Target, a DUF4258 domain-containing protein from Pseudomonadota: MGQASISRIRDCIRSLNYAVSLHAAEGLDDDNLTIFDLESIILSGRIVERQRDHDWGERKYLIRGRTSDGREAEAAVKLGFDHITLVVITVYLV
Starting design, a nanobody: QVQLVETGGGLVQPGGSLRLSCTASGFPVRFLIMTWYRQAPGKQRELVAVIINPGGSTNYTDSVRGRFTISRDNTKNMVYLQMNSLKPEDTAVYYCNVLDNDSWGQGTQVTVSS

Predicted structure:
Amino acid sequence: MGQASISRIRDCIRSLNYAVSLHAAEGLDDDNLTIFDLESIILSGRIVERQRDHDWGERKYLIRGRTSDGREAEAAVKLGFDHITLVVITVYLV
Amino acid sequence: QVQLVETGGGLVQPGGSLRLSCTASGFPVRFLIMTWYRQAPGKQRELVAVIINPGGSTNYTDSVRGRFTISRDNTKNMVYLQMNSLKPEDTAVYYCNVLDNDSWGQGTQVTVSS
Repeated sequence: MGQASISRIRDCIRSLNYAVSLHAAEGLDDDNLTIFDLESIILSGRIVERQRDHDWGERKYLIRGRTSDGREAEAAVKLGFDHITLVVITVYLV
Repeated sequence: QVQLVETGGGLVQPGGSLRLSCTASGFPVRFLIMTWYRQAPGKQRELVAVIINPGGSTNYTDSVRGRFTISRDNTKNMVYLQMNSLKPEDTAVYYCNVLDNDSWGQGTQVTVSS
């Protein structure tokens, strides 16, 4: 199953089993956010949306949480092709 | 902005080996999904290998699986492609990139000649 829970998503972050897409890396830079902020958003966050790609069955999860200094932000994530690594697709302030 | 420079190409006989290097700057490769692509004359650029995390999760196109190994050195911010058992059909310009980036470096030429 390609399903992930918020607990599993947080475990990926805690164990450093995650990667950042180019788009998400640019998003962090554009908003002057660090990798620590990204980790904070996901660790403090909750799943607010689940999206399924009809063609490939891939699930994406929108996580709403807070940066290290308390600003509200969202991160879109999915599991990578290895079903172990969390891939951060986008990050933005709300 | 990530900057990437490929090196290590050359002329090699079939059955030989080469190690390609990719020097990165501007962002830590440890957090990026890094790739190697190649483009043979008259053909479209094709994905060869991908490495997704520091734990070494990798994938390869079928024609190179078992012969090529992608790896990285996060302390030097470098990515490598070890190419073994080279064949004439591996002849191409090889490019290192971040997954889904549409900017390309000069690449490094690999020529496998019988």

Residues are numbered sequentially along each chain as shown. The nanobody meets the target on a patch that is mostly hydrophobic. From its first binding loop, CDR1, Phe27 rests against the target's Ala25. Phe31 sits against the target's Tyr18 and Ile35, and its backbone hydrogen-bonds with the backbone of the target's Val20. Ile33 reaches the target's Ala19 and Val87. In the second loop, CDR2, Val50 and Ile52 lie against the target's Phe81, with Ile52 also meeting Thr85. Asn53 hydrogen-bonds to the target's Thr85, and Ser57 to its Asp82. From the third loop, CDR3, Val98 and Asn101 both touch the target's Leu22.

Everything here about structure and outcome is computed: the complexes are predicted, then scored at the binding interface, and nothing has been measured. Each variant changes two residues of the working design, the best one so far, so an outcome belongs to the pair unless another variant separates the two.

The first variant is Phe31Tyr + Asn53Gly. Phe31 is the CDR1 ring against the target's Tyr18 and Ile35, and the mutation adds a hydroxyl to it. Asn53 is the CDR2 residue bonded to the target's Thr85, and glycine removes its side chain. This variant is expected to be a much stronger binder, and it becomes the working design. Tyr31 keeps every contact Phe31 had, while Gly53 only grazes the target's Tyr18 and Ala19. The neighbors change more: Pro54 now meets the target's Tyr18, and the backbone of Gly55 bonds with that of Leu16, while Ile52 leaves Phe81 and Ser57 leaves Asp82. Perhaps the smaller residue at 53 lets CDR2 settle differently.

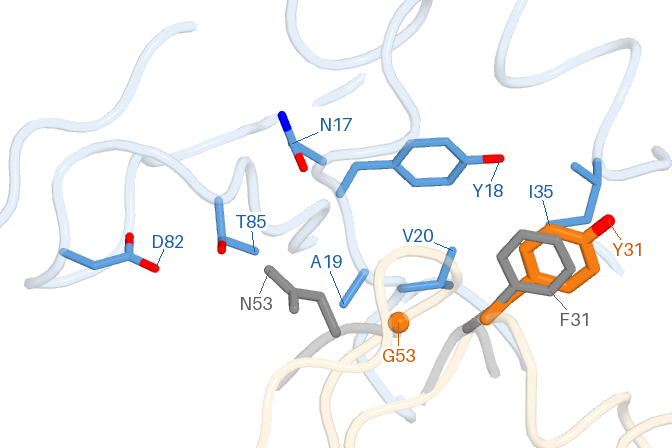
Phe31Tyr and Asn53Gly, with the old side chains in gray, the new ones in orange and the target's residues, including Tyr18, Val20, Ile35 and Thr85, in blue. These views use one predicted model apiece and draw its polar contacts as dashes; the discussion ignores those that don't recur across predictions.

Next comes Phe27Trp + Gly53Tyr. In the working design, Phe27 is buried against the target's Ala25, Leu28 and Ile35, and Gly53 makes only slight contact. The first mutation enlarges an aromatic residue; the second puts a large ring where there was no side chain. By the score this variant is far inferior, so the working design stands. Trp27 keeps its predecessor's contacts and even adds a hydrogen bond to the target's Asp29. Tyr53, for all its size, finds only light contact with Leu16 and Tyr18, and the backbone bond from Gly55 to the target's Leu16 is gone. The bulk at 53 may be what disturbs the loop, though the pair leaves this open.

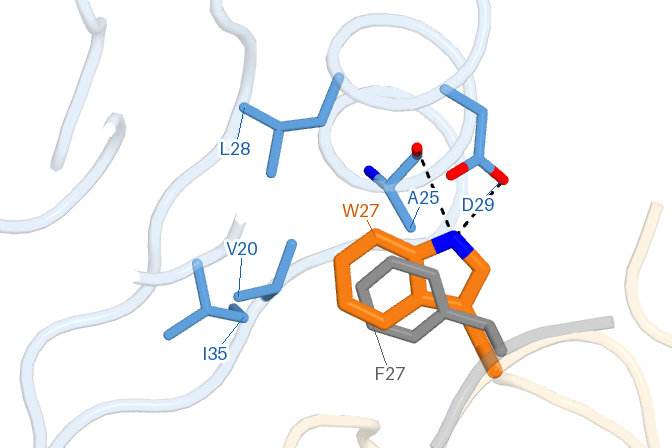
Phe27Trp beside the target's Ala25, Leu28, Asp29 and Ile35.

Phe27Val + Tyr31Arg changes both CDR1 aromatics. Phe27 fills the space by the target's Ala25, Leu28 and Ile35; Tyr31 covers Tyr18 and Ile35 and carries the backbone bond to Val20. Valine is hydrophobic but much smaller, and arginine is long and charged. The variant is expected to be a far weaker binder and is dropped. The prediction no longer settles on a trustworthy arrangement, so there are no new contacts to read. A charge facing the target's Ile35 is a plausible problem, as is the smaller residue at 27.

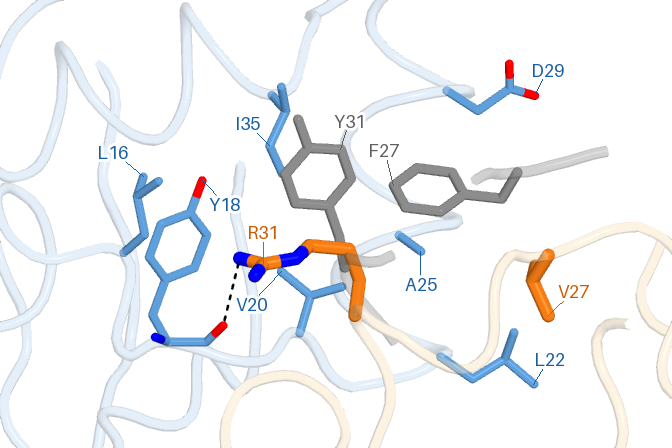
Tyr31Arg and Phe27Val, shown with the target's Tyr18, Val20, Ala25 and Ile35.

In Tyr31Phe + Leu32Phe, the first mutation takes the hydroxyl back off residue 31, which still touches the target's Tyr18 and Ile35. The second swaps Leu32, in only light contact with the target's Val20, Ser21 and Ala25, for a bulkier aromatic. The score puts this variant far below the working design, which is kept. Phe31 holds all of Tyr31's listed contacts, backbone bond included. Phe32 presses firmly on the target's Val20, Ser21, Leu22 and Ala25, but Phe27 loses its own hold on Ala25. The larger ring at 32 may be crowding out its neighbor, although the missing hydroxyl could also matter.

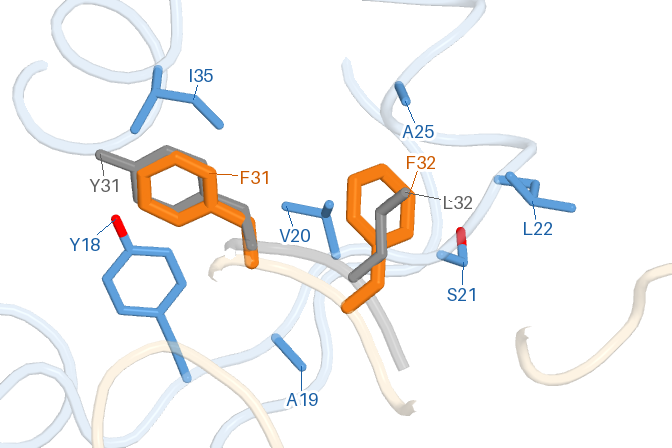
Tyr31Phe and Leu32Phe near the target's Tyr18, Val20, Leu22, Ala25 and Ile35.

The same two positions change again in Tyr31Trp + Leu32Ala. Tryptophan offers a larger aromatic surface where Tyr31 meets the target's Tyr18 and Ile35, and alanine trims Leu32, which brushes Val20, Ser21 and Ala25. This, too, is expected to be a much weaker binder, and nothing is carried forward. The model gives no reliable placement for either new residue. Tryptophan may simply be too large for the space tyrosine fills, but the loss of leucine's bulk next door is an equal suspect.

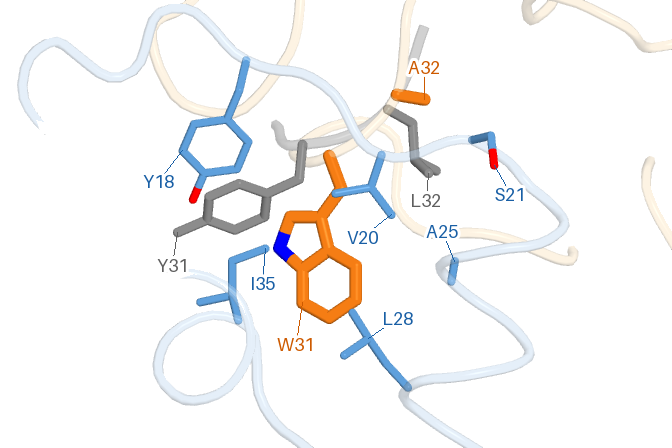
Tyr31Trp and Leu32Ala, with the target's Tyr18, Val20, Ala25 and Ile35 nearby.

Phe27Asn + Ile33Leu pairs a drastic mutation with a mild one. Phe27 is the ring against the target's Ala25, Leu28 and Ile35, and asparagine is small and polar. Ile33 lies on the target's Ala19, and leucine is a hydrophobic residue of the same size but a different shape. The variant is far inferior by the score, and the working design is unchanged. Again no dependable complex is predicted. A polar group suits this hydrophobic pocket poorly, which makes asparagine the likelier culprit, though not a proven one.

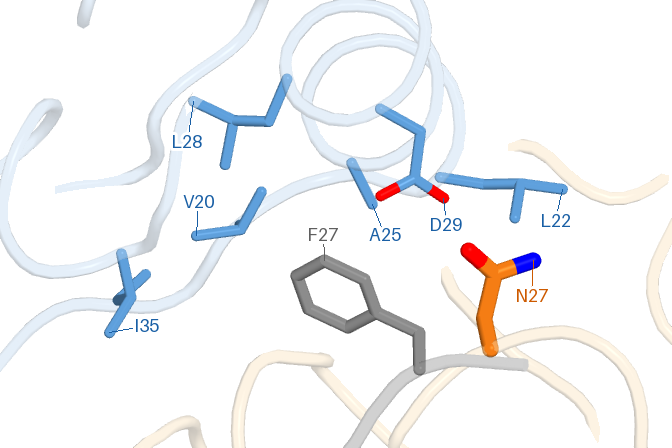
Phe27Asn facing the target's Ala25, Leu28 and Ile35.

Leu32Phe + Asn101Ser brings phenylalanine back to position 32, this time with Tyr31 intact. Leu32 still has just its light touch on the target's Val20, Ser21 and Ala25. In CDR3, Asn101 rests on the target's Leu22, and serine is a shorter polar replacement. The variant is expected to bind far more weakly, and the working design remains as it was. Phe32 once more gains firm contact with the target's Val20, Ser21, Leu22 and Ala25, and Phe27 once more lets go of Ala25. Ser101 keeps only a faint touch on Leu22. The repeated loss at Phe27 fits the idea of crowding by the ring at 32.

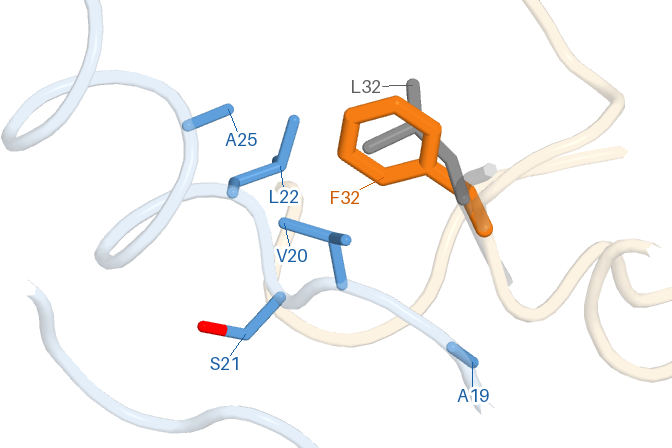
Leu32Phe against the target's Val20, Ser21, Leu22 and Ala25.

Gly55Ser + Asn101Ser keeps the CDR3 mutation and moves the other to CDR2. Gly55 bonds through its backbone with the backbone of the target's Leu16, and serine adds a small polar side chain there. Asn101 sits on the target's Leu22, as before. This variant is superior by the score, and both mutations are carried forward. Ser55 preserves the backbone bond, Ser101 again barely reaches Leu22, and Phe27 gains contact with the target's Val20. These small changes don't really explain the gain. They do show that Ser101 can be tolerated, which shifts suspicion in the previous variant toward Phe32.

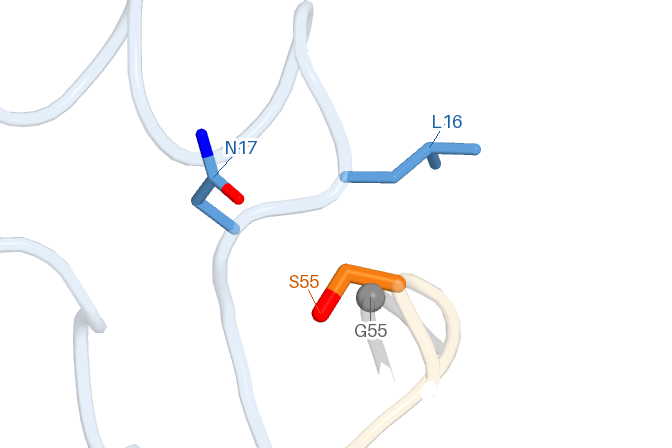
Gly55Ser beside the target's Leu16 and Asn17.

Ile52Leu + Pro54Arg works on CDR2. Ile52 has slight contact with the target's Ala19 and Thr85, while Pro54 is set against Leu16 and Tyr18. Leucine is a close relative of isoleucine; arginine trades a compact residue for a long, charged one. The result is expected to be a far weaker binder, so neither mutation is kept. On paper the contacts look rich: Leu52 meets the target's Phe81 and Thr85, and Arg54 keeps Pro54's contacts and adds a backbone bond with Tyr18. But Val2 loses the target's Leu22, and Phe27 loses Val20 and Leu28. Those lost hydrophobic contacts may outweigh the new ones.

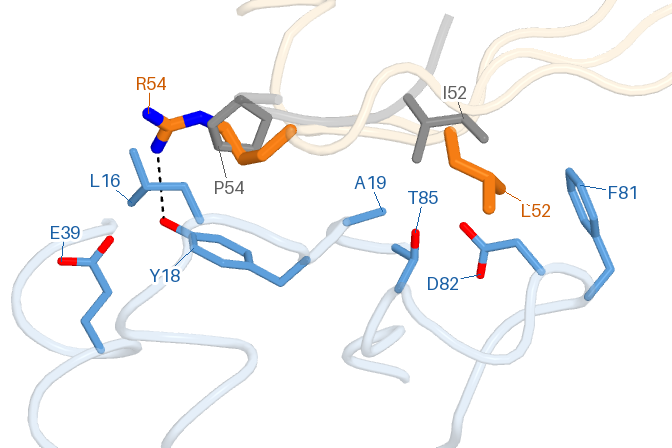
Pro54Arg and Ile52Leu, with the target's Leu16, Tyr18, Phe81 and Thr85.

With Tyr31His + Pro54Leu, both residues that touch the target's Tyr18 change. Tyr31 also contacts Val20 and Ile35, and Pro54 also contacts Leu16. Histidine is a smaller, more polar ring, and leucine is a flexible hydrophobic residue in place of rigid proline. By the score the variant falls far short of the working design, which stays. No credible binding arrangement emerges from the prediction. Histidine probably covers the hydrophobic surface less well than tyrosine, but leucine's share can't be ruled out.

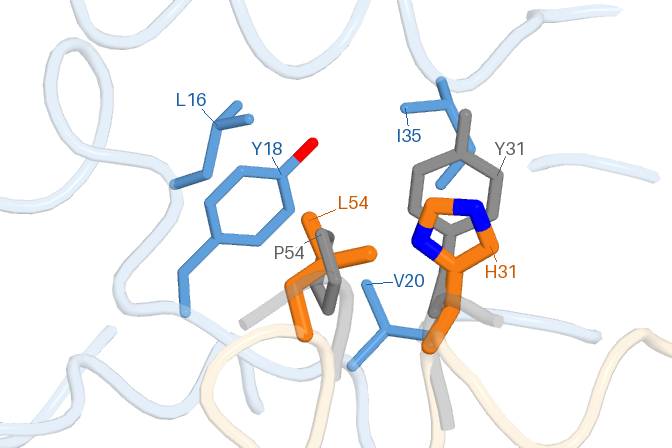
Tyr31His and Pro54Leu around the target's Leu16, Tyr18, Val20 and Ile35.

Phe27Leu + Leu32Pro starts from a Phe27 that now touches the target's Val20, Ala25, Leu28 and Ile35. Leucine stays hydrophobic but gives up the ring. At 32, proline replaces a leucine with only light contacts and stiffens the backbone. The variant is expected to be a much weaker binder and is not adopted. The predicted complex is too uncertain to interpret. Proline's rigidity could upset the loop, and the missing ring at 27 could hurt as well.

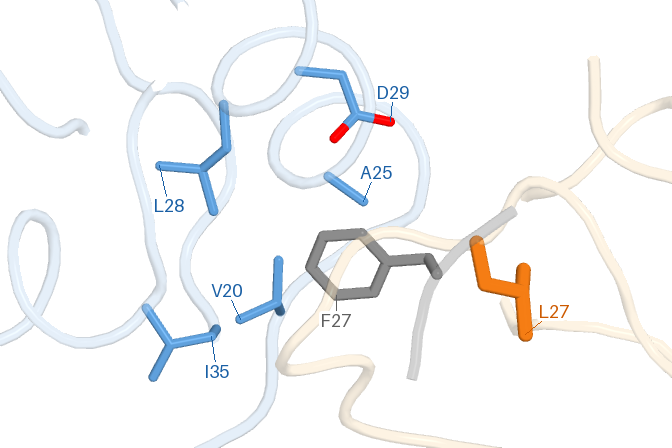
Phe27Leu, the variant laid onto the earlier design's pose, with the target's Val20, Ala25, Leu28 and Ile35.

Phe27Leu returns with a different partner in Phe27Leu + Tyr31Ala. Phe27 has the same four hydrophobic neighbors, and Tyr31 spans the target's Tyr18, Val20 and Ile35. Alanine removes nearly all of that second side chain. The score drops far below that of the working design, which is retained. Neither residue can be placed with confidence. Two aromatic rings are lost at once, and the hydrophobic surface they covered is probably left underfilled.

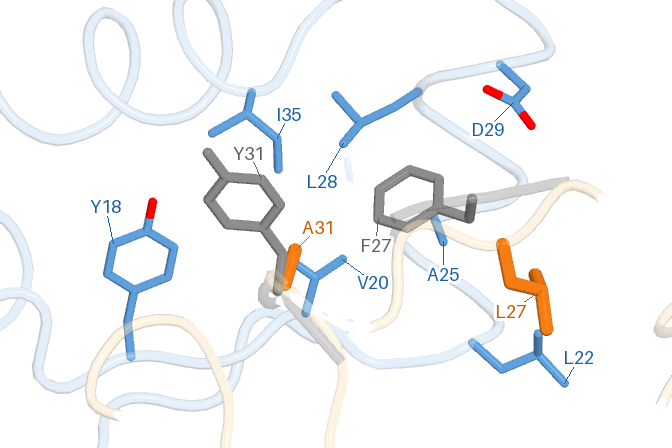
Phe27Leu and Tyr31Ala, the variant laid onto the earlier design's pose, near the target's Tyr18, Val20, Ala25 and Ile35.

Gly26Asn + Ile33Val is subtler. Gly26 only skims the target's Asp29, and asparagine gives it a polar side chain. Ile33 sits on the target's Ala19, and valine is one carbon shorter. Even so, this is expected to be a far weaker binder, and the working design holds. The nanobody shifts on the target: Asn26 loses touch with it, and Val33 has only weak contacts. Phe27 gives up Leu28 and Ile35, and Tyr31 gives up Ile35, while Val50 and Asn59 move onto Phe81 and Ile52 onto Thr85. The contacts don't show which mutation sets off the shift.

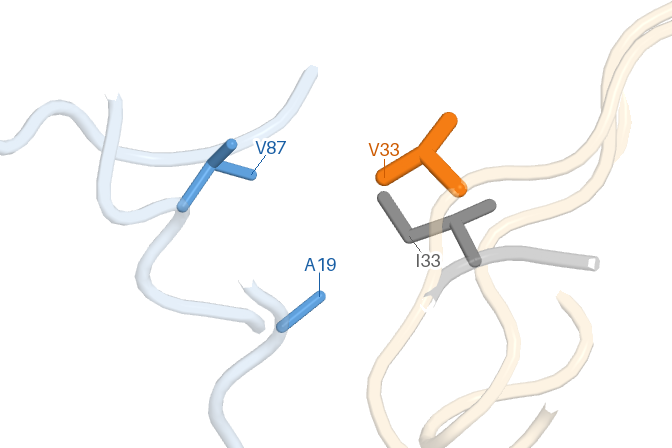
Ile33Val beside the target's Ala19 and Val87.

Phe27Met + Tyr31Ile replaces both CDR1 aromatics with hydrophobic residues that have no ring. Phe27 contacts the target's Val20, Ala25, Leu28 and Ile35; Tyr31 contacts Tyr18, Val20 and Ile35. The variant is far inferior by the score and goes no further. The model finds no convincing pose. Since both replacements are greasy and fairly large, hydrophobicity alone seems not to be enough, and aromatic shape may matter at one or both positions.

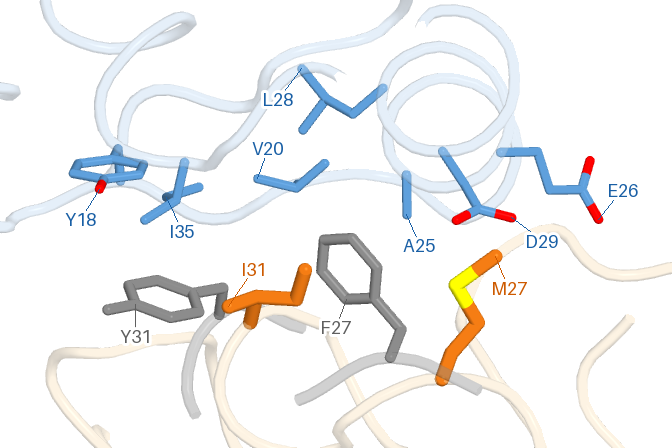
Tyr31Ile and Phe27Met, with the target's Tyr18, Val20, Ala25, Leu28 and Ile35.

Phe27Leu + Ser101Pro tests leucine at 27 with Tyr31 and Leu32 untouched. Phe27 still has its four hydrophobic neighbors on the target, and Ser101 has its faint contact with Leu22. The variant is expected to be a much weaker binder, leaving the working design in place. The nanobody moves, and neither Leu27 nor Pro101 keeps a stable contact with the target. Ile33 reaches Val87, Val50 and Ile52 reach Phe81, and Pro54 loses Leu16. Losing the ring at 27 may loosen the CDR1 anchor, but Pro101 could contribute.

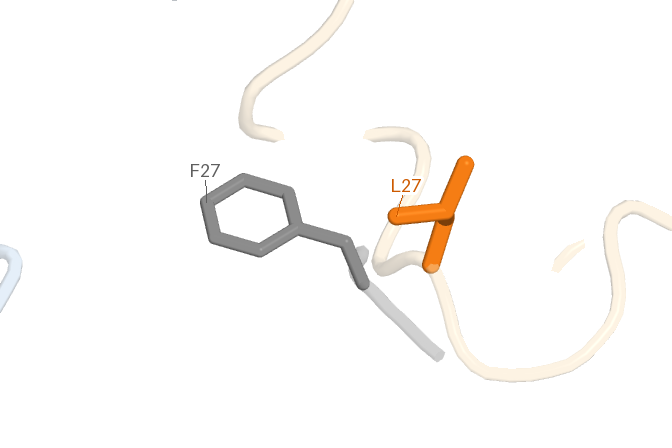
Phe27Leu, the old binder laid onto the new pose, with no target residue close enough to be drawn.

Ser55Arg + Ser57Arg puts two long, positively charged side chains into CDR2. Ser55 has its backbone bond with the target's Leu16, and Ser57 makes no lasting contact. This variant is superior by the score, and both arginines join the working design. Arg55 gives up the backbone bond but lies along the target's Leu16 and Asn17, and Arg57 reaches Ile84. The likely benefit is reach: longer side chains cover target surface that serine can't.

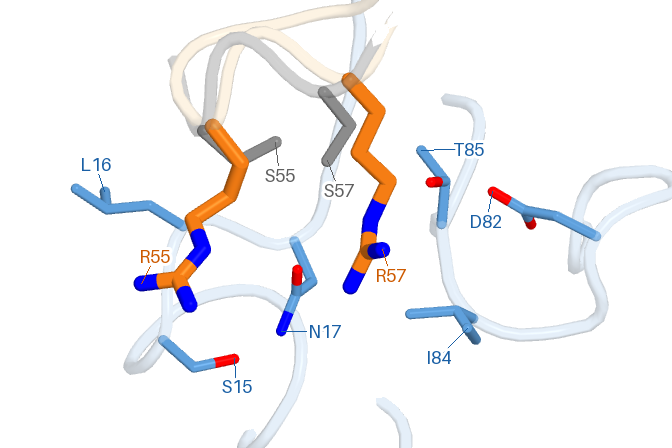
Ser55Arg and Ser57Arg near the target's Leu16, Asn17, Asp82 and Ile84.

Gly53Asn + Arg57Lys restores the starting residue at 53 and trades one positive charge for another at 57. Gly53 lightly touches the target's Tyr18 and Ala19, while Arg57 rests on Ile84. The variant is expected to be a far weaker binder, and the working design keeps Gly53 and Arg57. Asn53 does regain its hydrogen bond to the target's Thr85 and also meets Tyr18, but Pro54 is displaced from Tyr18 and Lys57 finds no steady partner. Charge alone evidently doesn't secure the contact at 57 in this model.

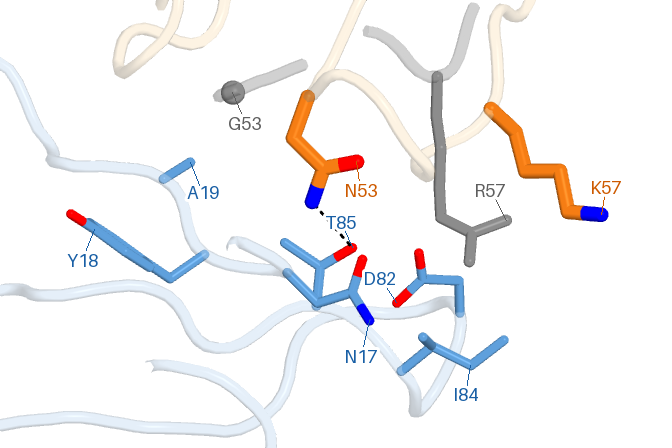
Gly53Asn and Arg57Lys, with the target's Tyr18, Ile84 and Thr85.

Tyr31Glu + Pro54Val again alters the two residues that touch the target's Tyr18. Tyr31 also lies on Ile35 and bonds through its backbone with Val20, and Pro54 also meets Leu16. Glutamate brings a negative charge, and valine is compact and hydrophobic. By the score this variant is far inferior, and neither mutation is kept. Glu31 retains the backbone bond and touches Val20 and Ile35, but loses Tyr18. Val54 holds both of Pro54's contacts and adds a backbone bond with Tyr18. Elsewhere, Val2 loses Leu22 and Arg55 loses Leu16. A charged group against hydrophobic Ile35 is the more likely weakness.

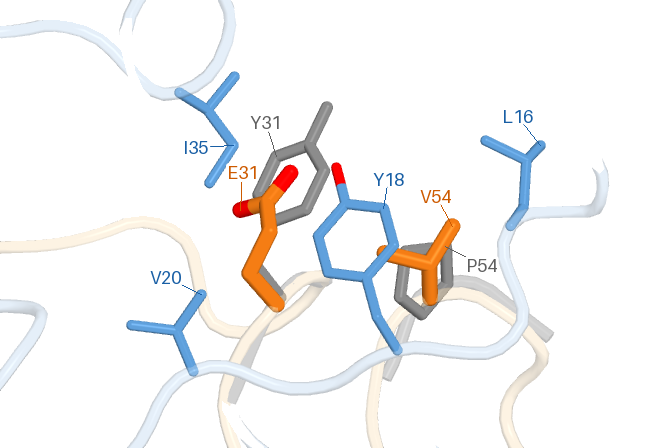
Tyr31Glu and Pro54Val around the target's Leu16, Tyr18, Val20 and Ile35.

The overall best is therefore the design with Ser55Arg + Ser57Arg. Relative to the start it carries Phe31Tyr, Asn53Gly, Gly55Arg, Ser57Arg and Asn101Ser, and it is expected to be a much stronger binder than the starting nanobody.

Best design: QVQLVETGGGLVQPGGSLRLSCTASGFPVRYLIMTWYRQAPGKQRELVAVIIGPRGRTNYTDSVRGRFTISRDNTKNMVYLQMNSLKPEDTAVYYCNVLDSDSWGQGTQVTVSS

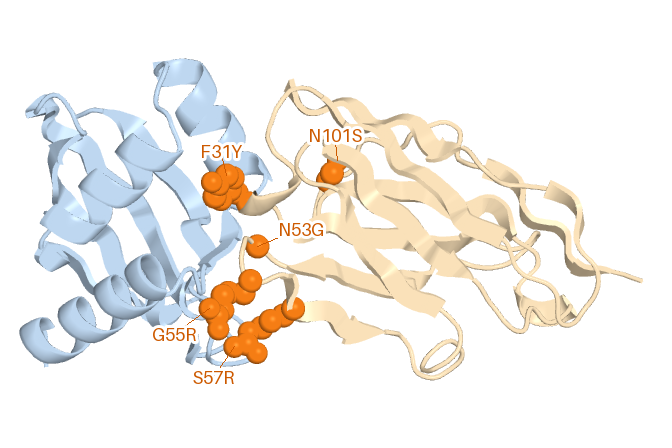
The whole complex, with the target in pale blue, the binder in pale orange and the side chains that differ from the start as orange spheres.

What this target wants, as far as the predictions go, is an aromatic anchor in CDR1 and a well-fitted CDR2 beside it. They favor phenylalanine at 27, against the target's Ala25, Leu28 and Ile35; tryptophan, smaller hydrophobic residues and asparagine all appear only in variants that fall far behind. They favor tyrosine at 31, against Tyr18 and Ile35, over charged, smaller or larger replacements. Leucine at 32 and isoleucine at 33 are also best left alone. Each of these lessons rests on paired mutations, so the cost of any single change remains uncertain.

In CDR2, the predictions favor glycine at 53, since both asparagine and tyrosine there accompany a weaker result, and proline at 54, against Leu16 and Tyr18. Arginines at 55 and 57 are favored together, for their reach to Leu16, Asn17 and Ile84. In CDR3, serine at 101 is acceptable, while Val98 keeps its place on Leu22 throughout the accepted designs. Above all, a new hydrogen bond or a larger contact is no guarantee: several variants gain one and still fall behind, often as hydrophobic contacts elsewhere are lost.